Mutating a nanobody against a Nitrospirota cyclase

The starting design is a nanobody (VHH) that sits against a patch of helix and strand on a cyclase from Nitrospirota, shown here as what may be a single domain. The complexes are all models, so the structures and the binding outcomes are computed, not measured.

Target: MDMPTYMLMRLKVRDFFTWKKIYDTQLMKRIEVGLIEKYLFQGTDDTTEVTILYQAKDLARARAFSASPELRERMEKAGVVKGPEIYFLNSYSEAVAMASGF

Starting nanobody: QVQLVESGGGLVQAGGSLRLSCAASGYTSRIYWMGWFRQAPGKEREGVAAMLLEDGILLYADSVKGRFTISRDKGKNTVYLQMDSLKPEDTATYYCAASESADYDESNLHWGQGTQVTVSS

This is the structural model for those sequences.
Amino acid sequence: MDMPTYMLMRLKVRDFFTWKKIYDTQLMKRIEVGLIEKYLFQGTDDTTEVTILYQAKDLARARAFSASPELRERMEKAGVVKGPEIYFLNSYSEAVAMASGF
Amino acid sequence: QVQLVESGGGLVQAGGSLRLSCAASGYTSRIYWMGWFRQAPGKEREGVAAMLLEDGILLYADSVKGRFTISRDKGKNTVYLQMDSLKPEDTATYYCAASESADYDESNLHWGQGTQVTVSS
């Protein structure tokens, strides 16, 4: 069984709706690099603080994409003013379930 | 479980047209988007076209803009890809894809089995 890997991304945007429109245009690119959005969060006290959790189906491609100049350029154009902070994660609870159920 | 059924592939001469269809069934949550990806032998899978079903927003790869059109049946989760002015480089296996988004039961992208499109010169 494949263990799910995740990517968490945190950023601050100038304007949420402007950023979201540009974000949506990159759907196919995210799929190409194996990033499947699980949640898109806004800060409860500040809706311009954005956190996104993806499942990363291809860790190597996700790492390369996250470090790419193309991503950096698109984030600037989309109005990202802080971040992104990016973390690659394994799910401990899913790992435990697989080891005990399998 | 979501099932995606593609049809409409085939052999066509350059400059010709084909229309692919994909019907979704078995979903228990709202489908967020449906779209088409393609893969030629020895190449990486690439996105072709997609539709965000809630908003109707259409996305196209630059290589197919002006030649391909994605559309849907009213009120149903069936999407079509009209492929006009086909070129030999469009030859690939075309896969329908759909996601119920992160707000639904399924964490994985769903794929059809693929339909072959071959464009001869």

Numbering is sequential along each chain, not by an antibody scheme. The binder's Trp33 (CDR1), Phe37 and Trp111 (framework) and Leu109 (CDR3) gather around the target's helical Ile31. In CDR2, Ala50, Leu52 and Leu59 lie against the target's Asp24, Thr25, Leu27 and Met28. The binder's Glu44 forms a salt bridge with target Arg61, and the backbone of its Gly47 hydrogen-bonds to target Glu32.

1. Is L59Y/S107N bad news for predicted binding? Yes, it is worse. The binder's Leu59 rests on target Thr25 and Leu27, and its Ser107 in CDR3 grazes target Lys38, but the mutant has no reliable placement. Tyrosine may be too bulky against the helix, though either mutation could be responsible. The start remains the running best.

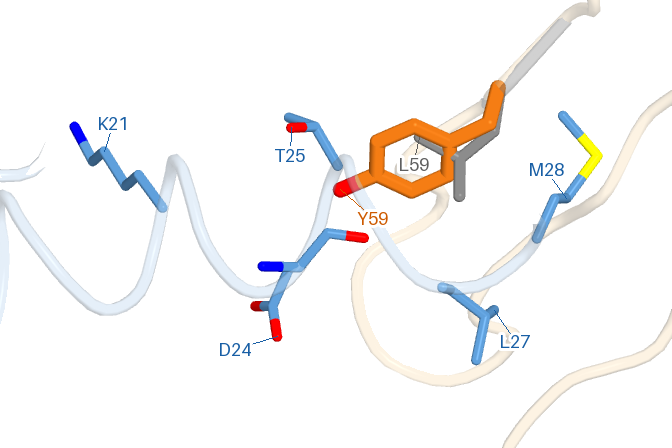
L59Y on the earlier pose near target Thr25, Leu27 and Met28, with the old side chain gray, the new one orange and target residues blue. Dashes in these pictures mark polar contacts in a single prediction; only those that persist from model to model count as bonds in the text.

2. Is Y32R/S107H worth pursuing? Yes, it is predicted to bind far better and becomes the running best. The binder's Tyr32 in CDR1 only brushes target Lys20 and Asp24, and neither new side chain makes a lasting contact, so local chemistry does not explain the gain. The nanobody shifts, giving up its Trp33–Ile31, Glu44–Arg61 and Gly47–Glu32 contacts. Its Ile57 now meets target Thr25, and its Asp103 lies against the like-charged target Glu37.

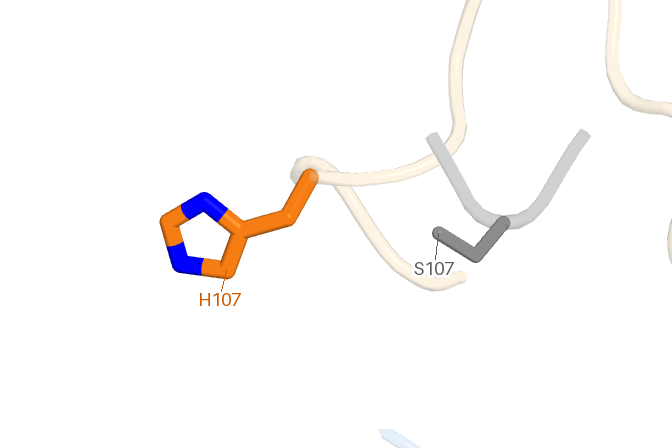
S107H, with the old binder overlaid on the new pose and no target residue near enough to draw.

3. Would you call D55W/D103H a stronger or weaker binder? Weaker, by prediction, so it is dropped. In CDR3, Asp103 has a hydrogen bond to target Tyr23 and a salt bridge to Arg30. Histidine trades these for hydrogen bonds to Glu37, while Trp55 in CDR2 merely skims target Asp24, where Asp55 had no steady partner. The trade may be poor, or the tryptophan costly.

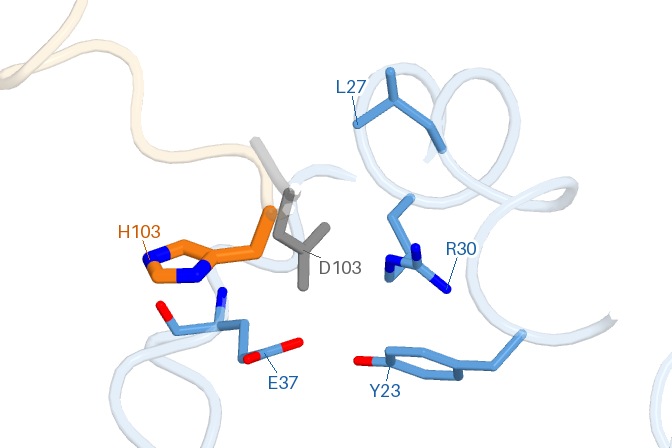
D103H among target Tyr23, Leu27, Arg30 and Glu37.

4. Weaker or stronger: the binder with S101V/A102V? Neither; predicted binding is about the same, and the running best stands. CDR3 position 101 stays clear of the target. Val102 leans on target Asp24, where alanine only grazed Lys20 and Leu27, but the binder's Leu59 loses Leu27. Gain and loss may cancel.

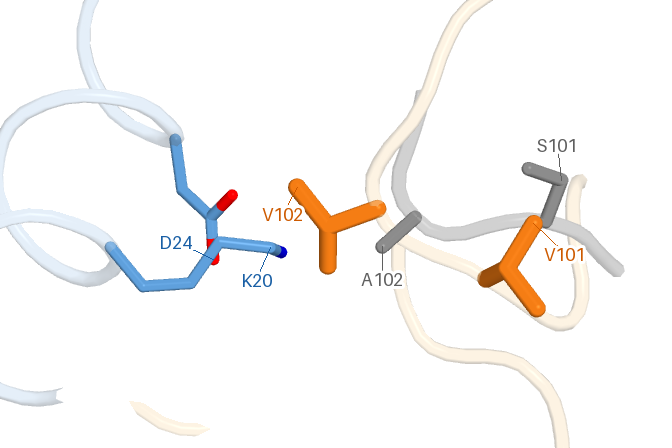
A102V and S101V near target Lys20 and Asp24.

5. What is Y104F/E106W likely to do to binding? Diminish it greatly, the model says, and it is discarded. In CDR3, Tyr104 covers target Ile31 and Ile36, and Glu106 forms a salt bridge with Lys57 in a target loop. The mutant removes a hydroxyl and a negative charge together and finds no dependable pose.

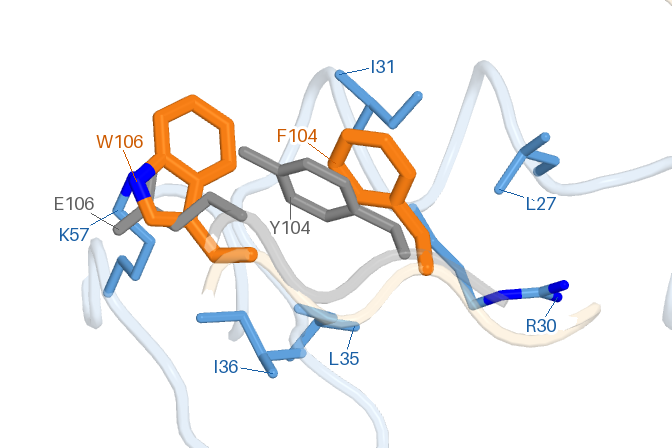
Y104F/E106W on the earlier pose, with target Ile31, Leu35, Ile36 and Lys57.

6. How does Y104L/E106F look for binding? Poor; predicted binding deteriorates sharply, and this pair is dropped too. Again no pose is convincing. Leucine lacks the flat ring that covers the two target isoleucines, and phenylalanine cannot pair with Lys57's charge. Either loss could matter.

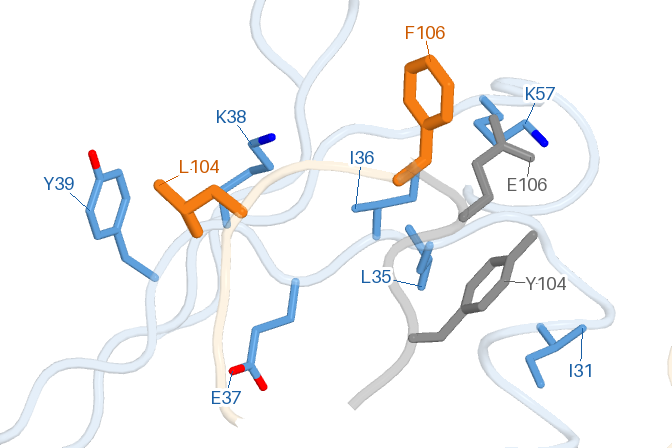
Y104L/E106F on the earlier pose, with target Ile31, Ile36, Lys38 and Lys57.

7. Does A50Y/D55N spell trouble for binding? Yes, it is predicted to be far worse and is not kept. The binder's Ala50 just reaches target Leu27 and Met28, while its Asp55 has no steady partner. The mutant cannot be placed with confidence, plausibly because a tyrosine has no room against that helix, although its effect is not isolated.

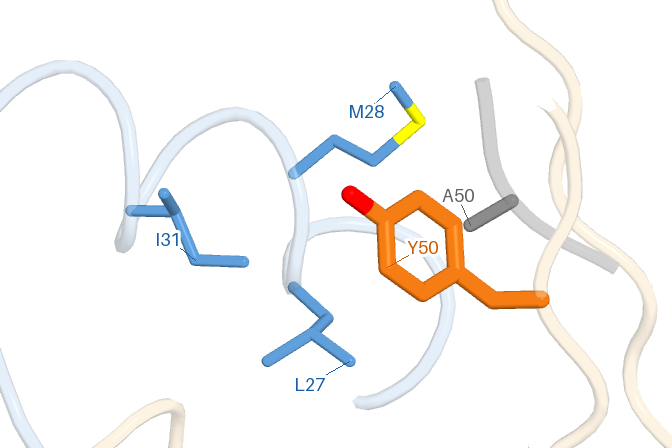
A50Y beside target Leu27, Met28 and Ile31.

8. Is L59G/A102P worth taking further? No, it is predicted to bind worse. Glycine gives up Leu59's packing on target Thr25 and Leu27 for glancing contacts, and Pro102 holds nothing. The binder's Tyr104 and Asp105 both leave target Ile36, perhaps because proline constrains CDR3. New contacts, including a salt bridge from binder Asp62 to target Lys29, evidently do not compensate.

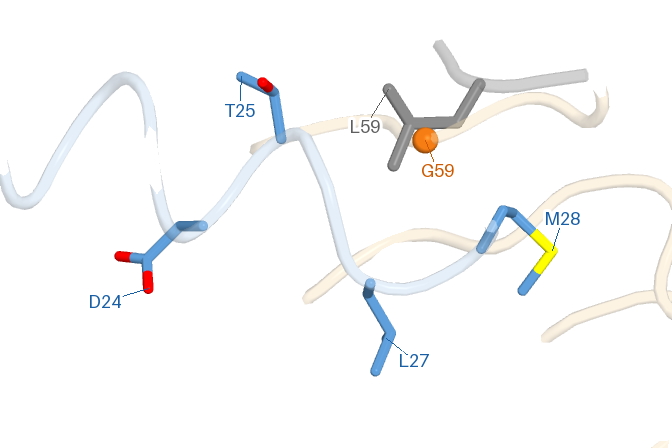
L59G beside target Asp24, Thr25, Leu27 and Met28.

9. Would Y104F alone make a stronger or weaker binder? Much weaker in the model, so tyrosine stays. Phenylalanine keeps the ring that covers target Ile31 and Ile36, yet no reliable pose emerges. This points to the hydroxyl, though the contacts do not show why. It also means this mutation could suffice to explain mutant 5.

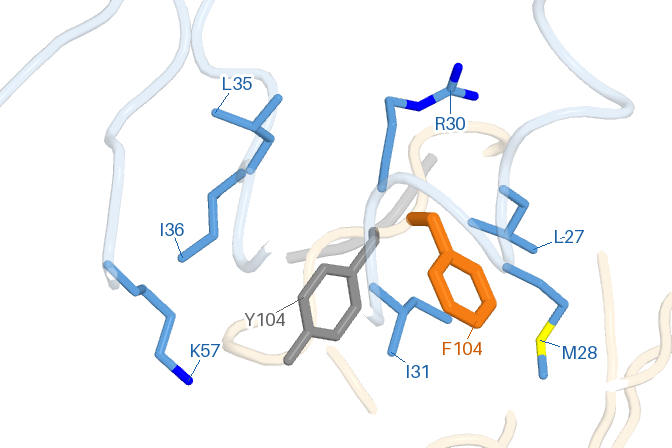
Y104F on the earlier pose, among target Leu27, Arg30, Ile31, Leu35 and Ile36.

10. Weaker or stronger: the binder with D103N? Stronger, as predicted, and it becomes the running best. Asparagine gives up the bonds to target Tyr23 and Arg30, but hydrogen-bonds to Glu37 instead of crowding it with a second negative charge. Relieving that repulsion seems worth more than the salt bridge. Histidine also removed the charge in mutant 3, so its larger size or the accompanying Trp55 may have been the problem there.

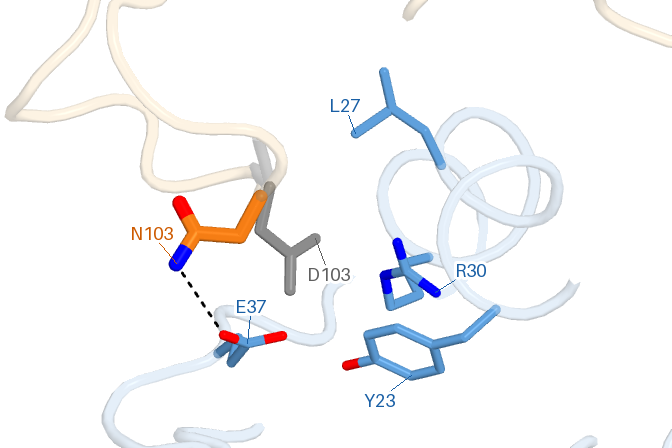
D103N among target Tyr23, Leu27, Arg30 and Glu37.

11. What is A102V/N108K expected to do to binding? Enhance it, and both mutations join the running best. Val102 replaces several faint contacts with packing on target Asp24, while CDR3 position 108 has no steady contact before or after. The binder's Tyr104 gains target Leu35, although Asn103 loses its hydrogen bond to Glu37. A102V brought no net gain in mutant 4, so valine cannot take sole credit.

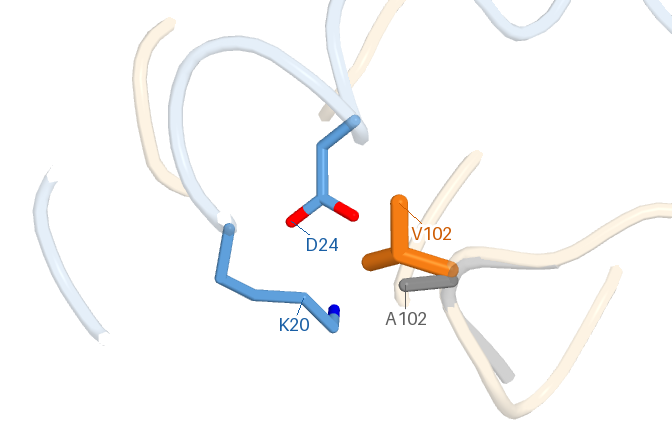
A102V near target Lys20 and Asp24.

12. How does W33V look for binding? Poor; the prediction is far worse, so tryptophan stays. Valine still touches target Leu27, but the binder's Tyr104 loses Leu35, Ile36 and its backbone hydrogen bond with Glu37. The large CDR1 ring may therefore help hold CDR3 against the target's strand.

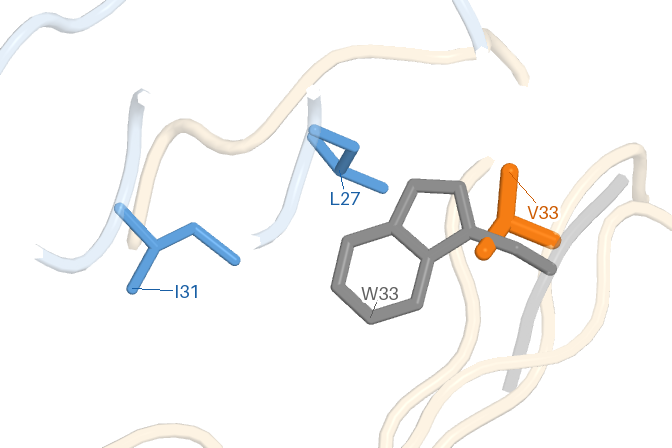
W33V beside target Leu27 and Ile31.

13. Is T28I/Y104F bad news for binding? Yes, it is computed to be far worse and is dropped. Position 28 in CDR1 makes no steady contact either way. Phe104 loses all of tyrosine's contacts, and the binder's Asp105 and Glu106 lose their packing on target Ile36 and Lys57. New contacts by binder Trp33, Phe37 and Glu44 apparently cannot replace CDR3's hold.

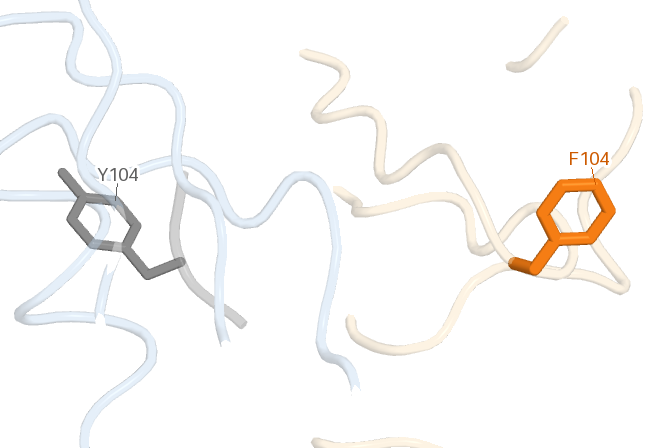
Y104F, with the old binder overlaid on the new pose and no target residue within drawing range.

14. Is Y104F/L109D worth pursuing? No, it is predicted to bind worse. Phe104 keeps only target Ile31, and CDR3 position 109 has no steady partner as leucine or aspartate. The binder's Asn103 gains a hydrogen bond to the backbone of target Glu37, but Leu59 and Glu106 lose their packing on target Leu27 and Lys57. The weakened hold at 104 is the likelier cause.

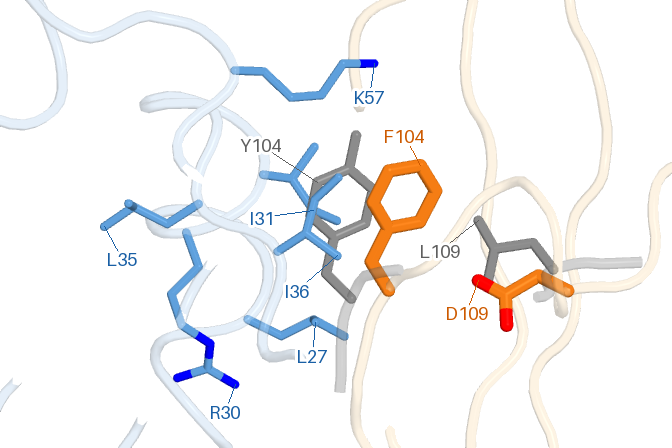
Y104F/L109D, with target Leu27, Ile31, Leu35, Ile36 and Lys57.

15. Made alone on the present running best, does Y104F give a stronger or weaker binder? A far weaker one, by prediction, so it is rejected. The pose shifts, Phe104 has no lasting contact, and the Leu59 and Glu106 packing goes again. Phenylalanine could in principle make the same backbone hydrogen bond to target Glu37, so the hydroxyl may act by positioning the loop.

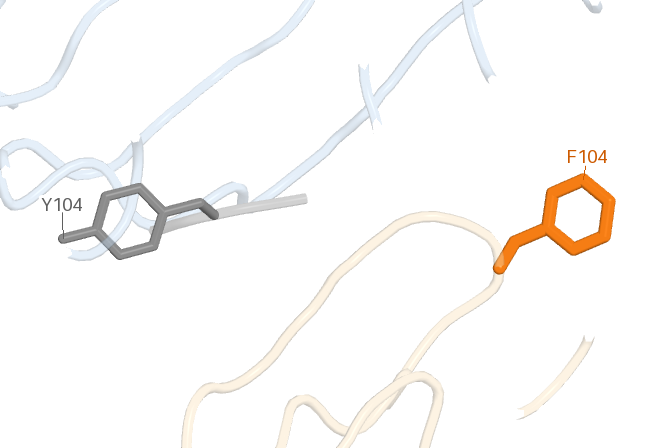
Y104F, with the earlier binder laid onto the mutant's pose and no target residue close enough to show.

16. Weaker or stronger: the binder with S29F/Y104F? Much weaker in the model, and the running best stands. CDR1 position 29 stays off the target. Phe104 retains target Ile31 and Ile36 but loses Leu35 and the backbone bond to Glu37, and the salt bridge from binder Glu44 to target Arg61 breaks. Covering the two isoleucines seems not to be enough.

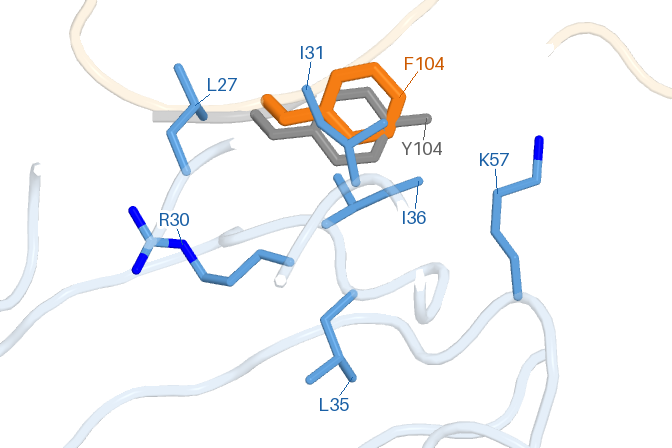
Y104F among target Leu27, Arg30, Ile31, Leu35 and Ile36.

17. What is D55S/L109D likely to do to binding? Diminish it greatly, the model says, so it is not kept. Ser55 loses aspartate's faint contact with target Lys21, and Asp109 brings a charge to the edge of the nonpolar target Ile36. The nanobody shifts, recovering the Trp33, Glu44 and Gly47 contacts of the start, while Val102, Asn103 and Tyr104 lose target Asp24, Glu37 and Ile31 respectively. Either mutation could drive the move.

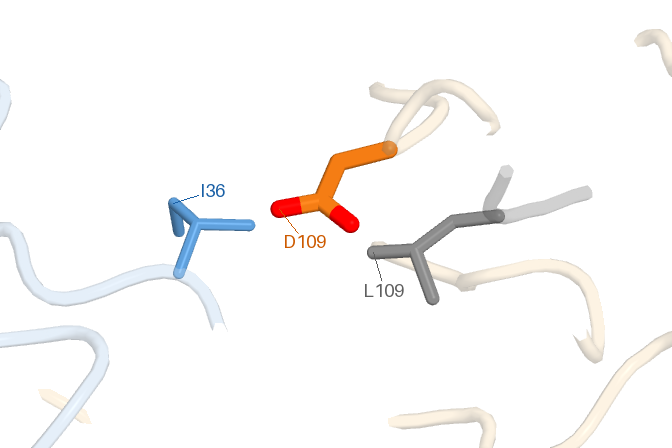
L109D beside target Ile36.

The best design overall is mutant 11, carrying Y32R/A102V/D103N/S107H/N108K. It is predicted to bind far better than the start, with moderate confidence in the modelled interface.

Final nanobody: QVQLVESGGGLVQAGGSLRLSCAASGYTSRIRWMGWFRQAPGKEREGVAAMLLEDGILLYADSVKGRFTISRDKGKNTVYLQMDSLKPEDTATYYCAASESVNYDEHKLHWGQGTQVTVSS

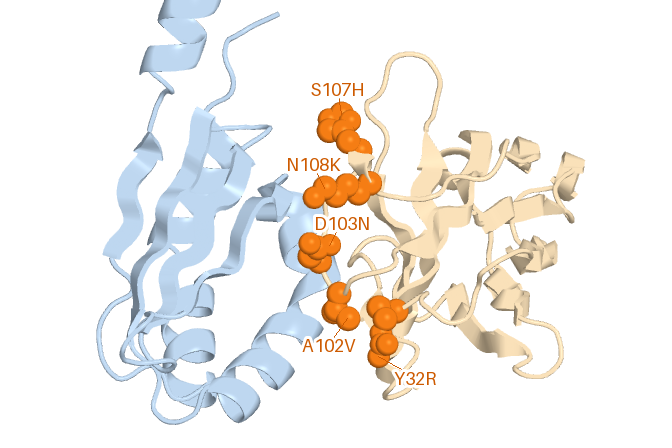
The final complex, with the target pale blue, the binder pale orange and side chains that differ from the start as orange spheres.

The predictions favor a binder whose CDR3 lies along the target's strand. Tyrosine at 104 is central, covering target Ile31, Leu35 and Ile36 and bonding backbone to backbone with Glu37. Beside it, neutral asparagine at 103 suits Glu37 better than aspartate. The acidic Asp105 and Glu106 pair with target Lys38 and Lys57, as framework Glu44 does with Arg61, though none was changed alone.

On the target's helix, the models favor a large tryptophan at binder position 33 against Leu27. Nonpolar Phe37, Leu52, Ile57, Leu59 and Val102 complete the cover over target Asp24, Thr25, Leu27 and Ile31. Arg32, His107 and Lys108 arrived with gains but have no steady contacts to explain them.

The clearest things to avoid are phenylalanine at 104 and shrinking Trp33 to valine. Evidence from paired mutations also counsels against bulk at 50, tyrosine or glycine at 59, proline at 102, aromatics at 106 and aspartate at 109.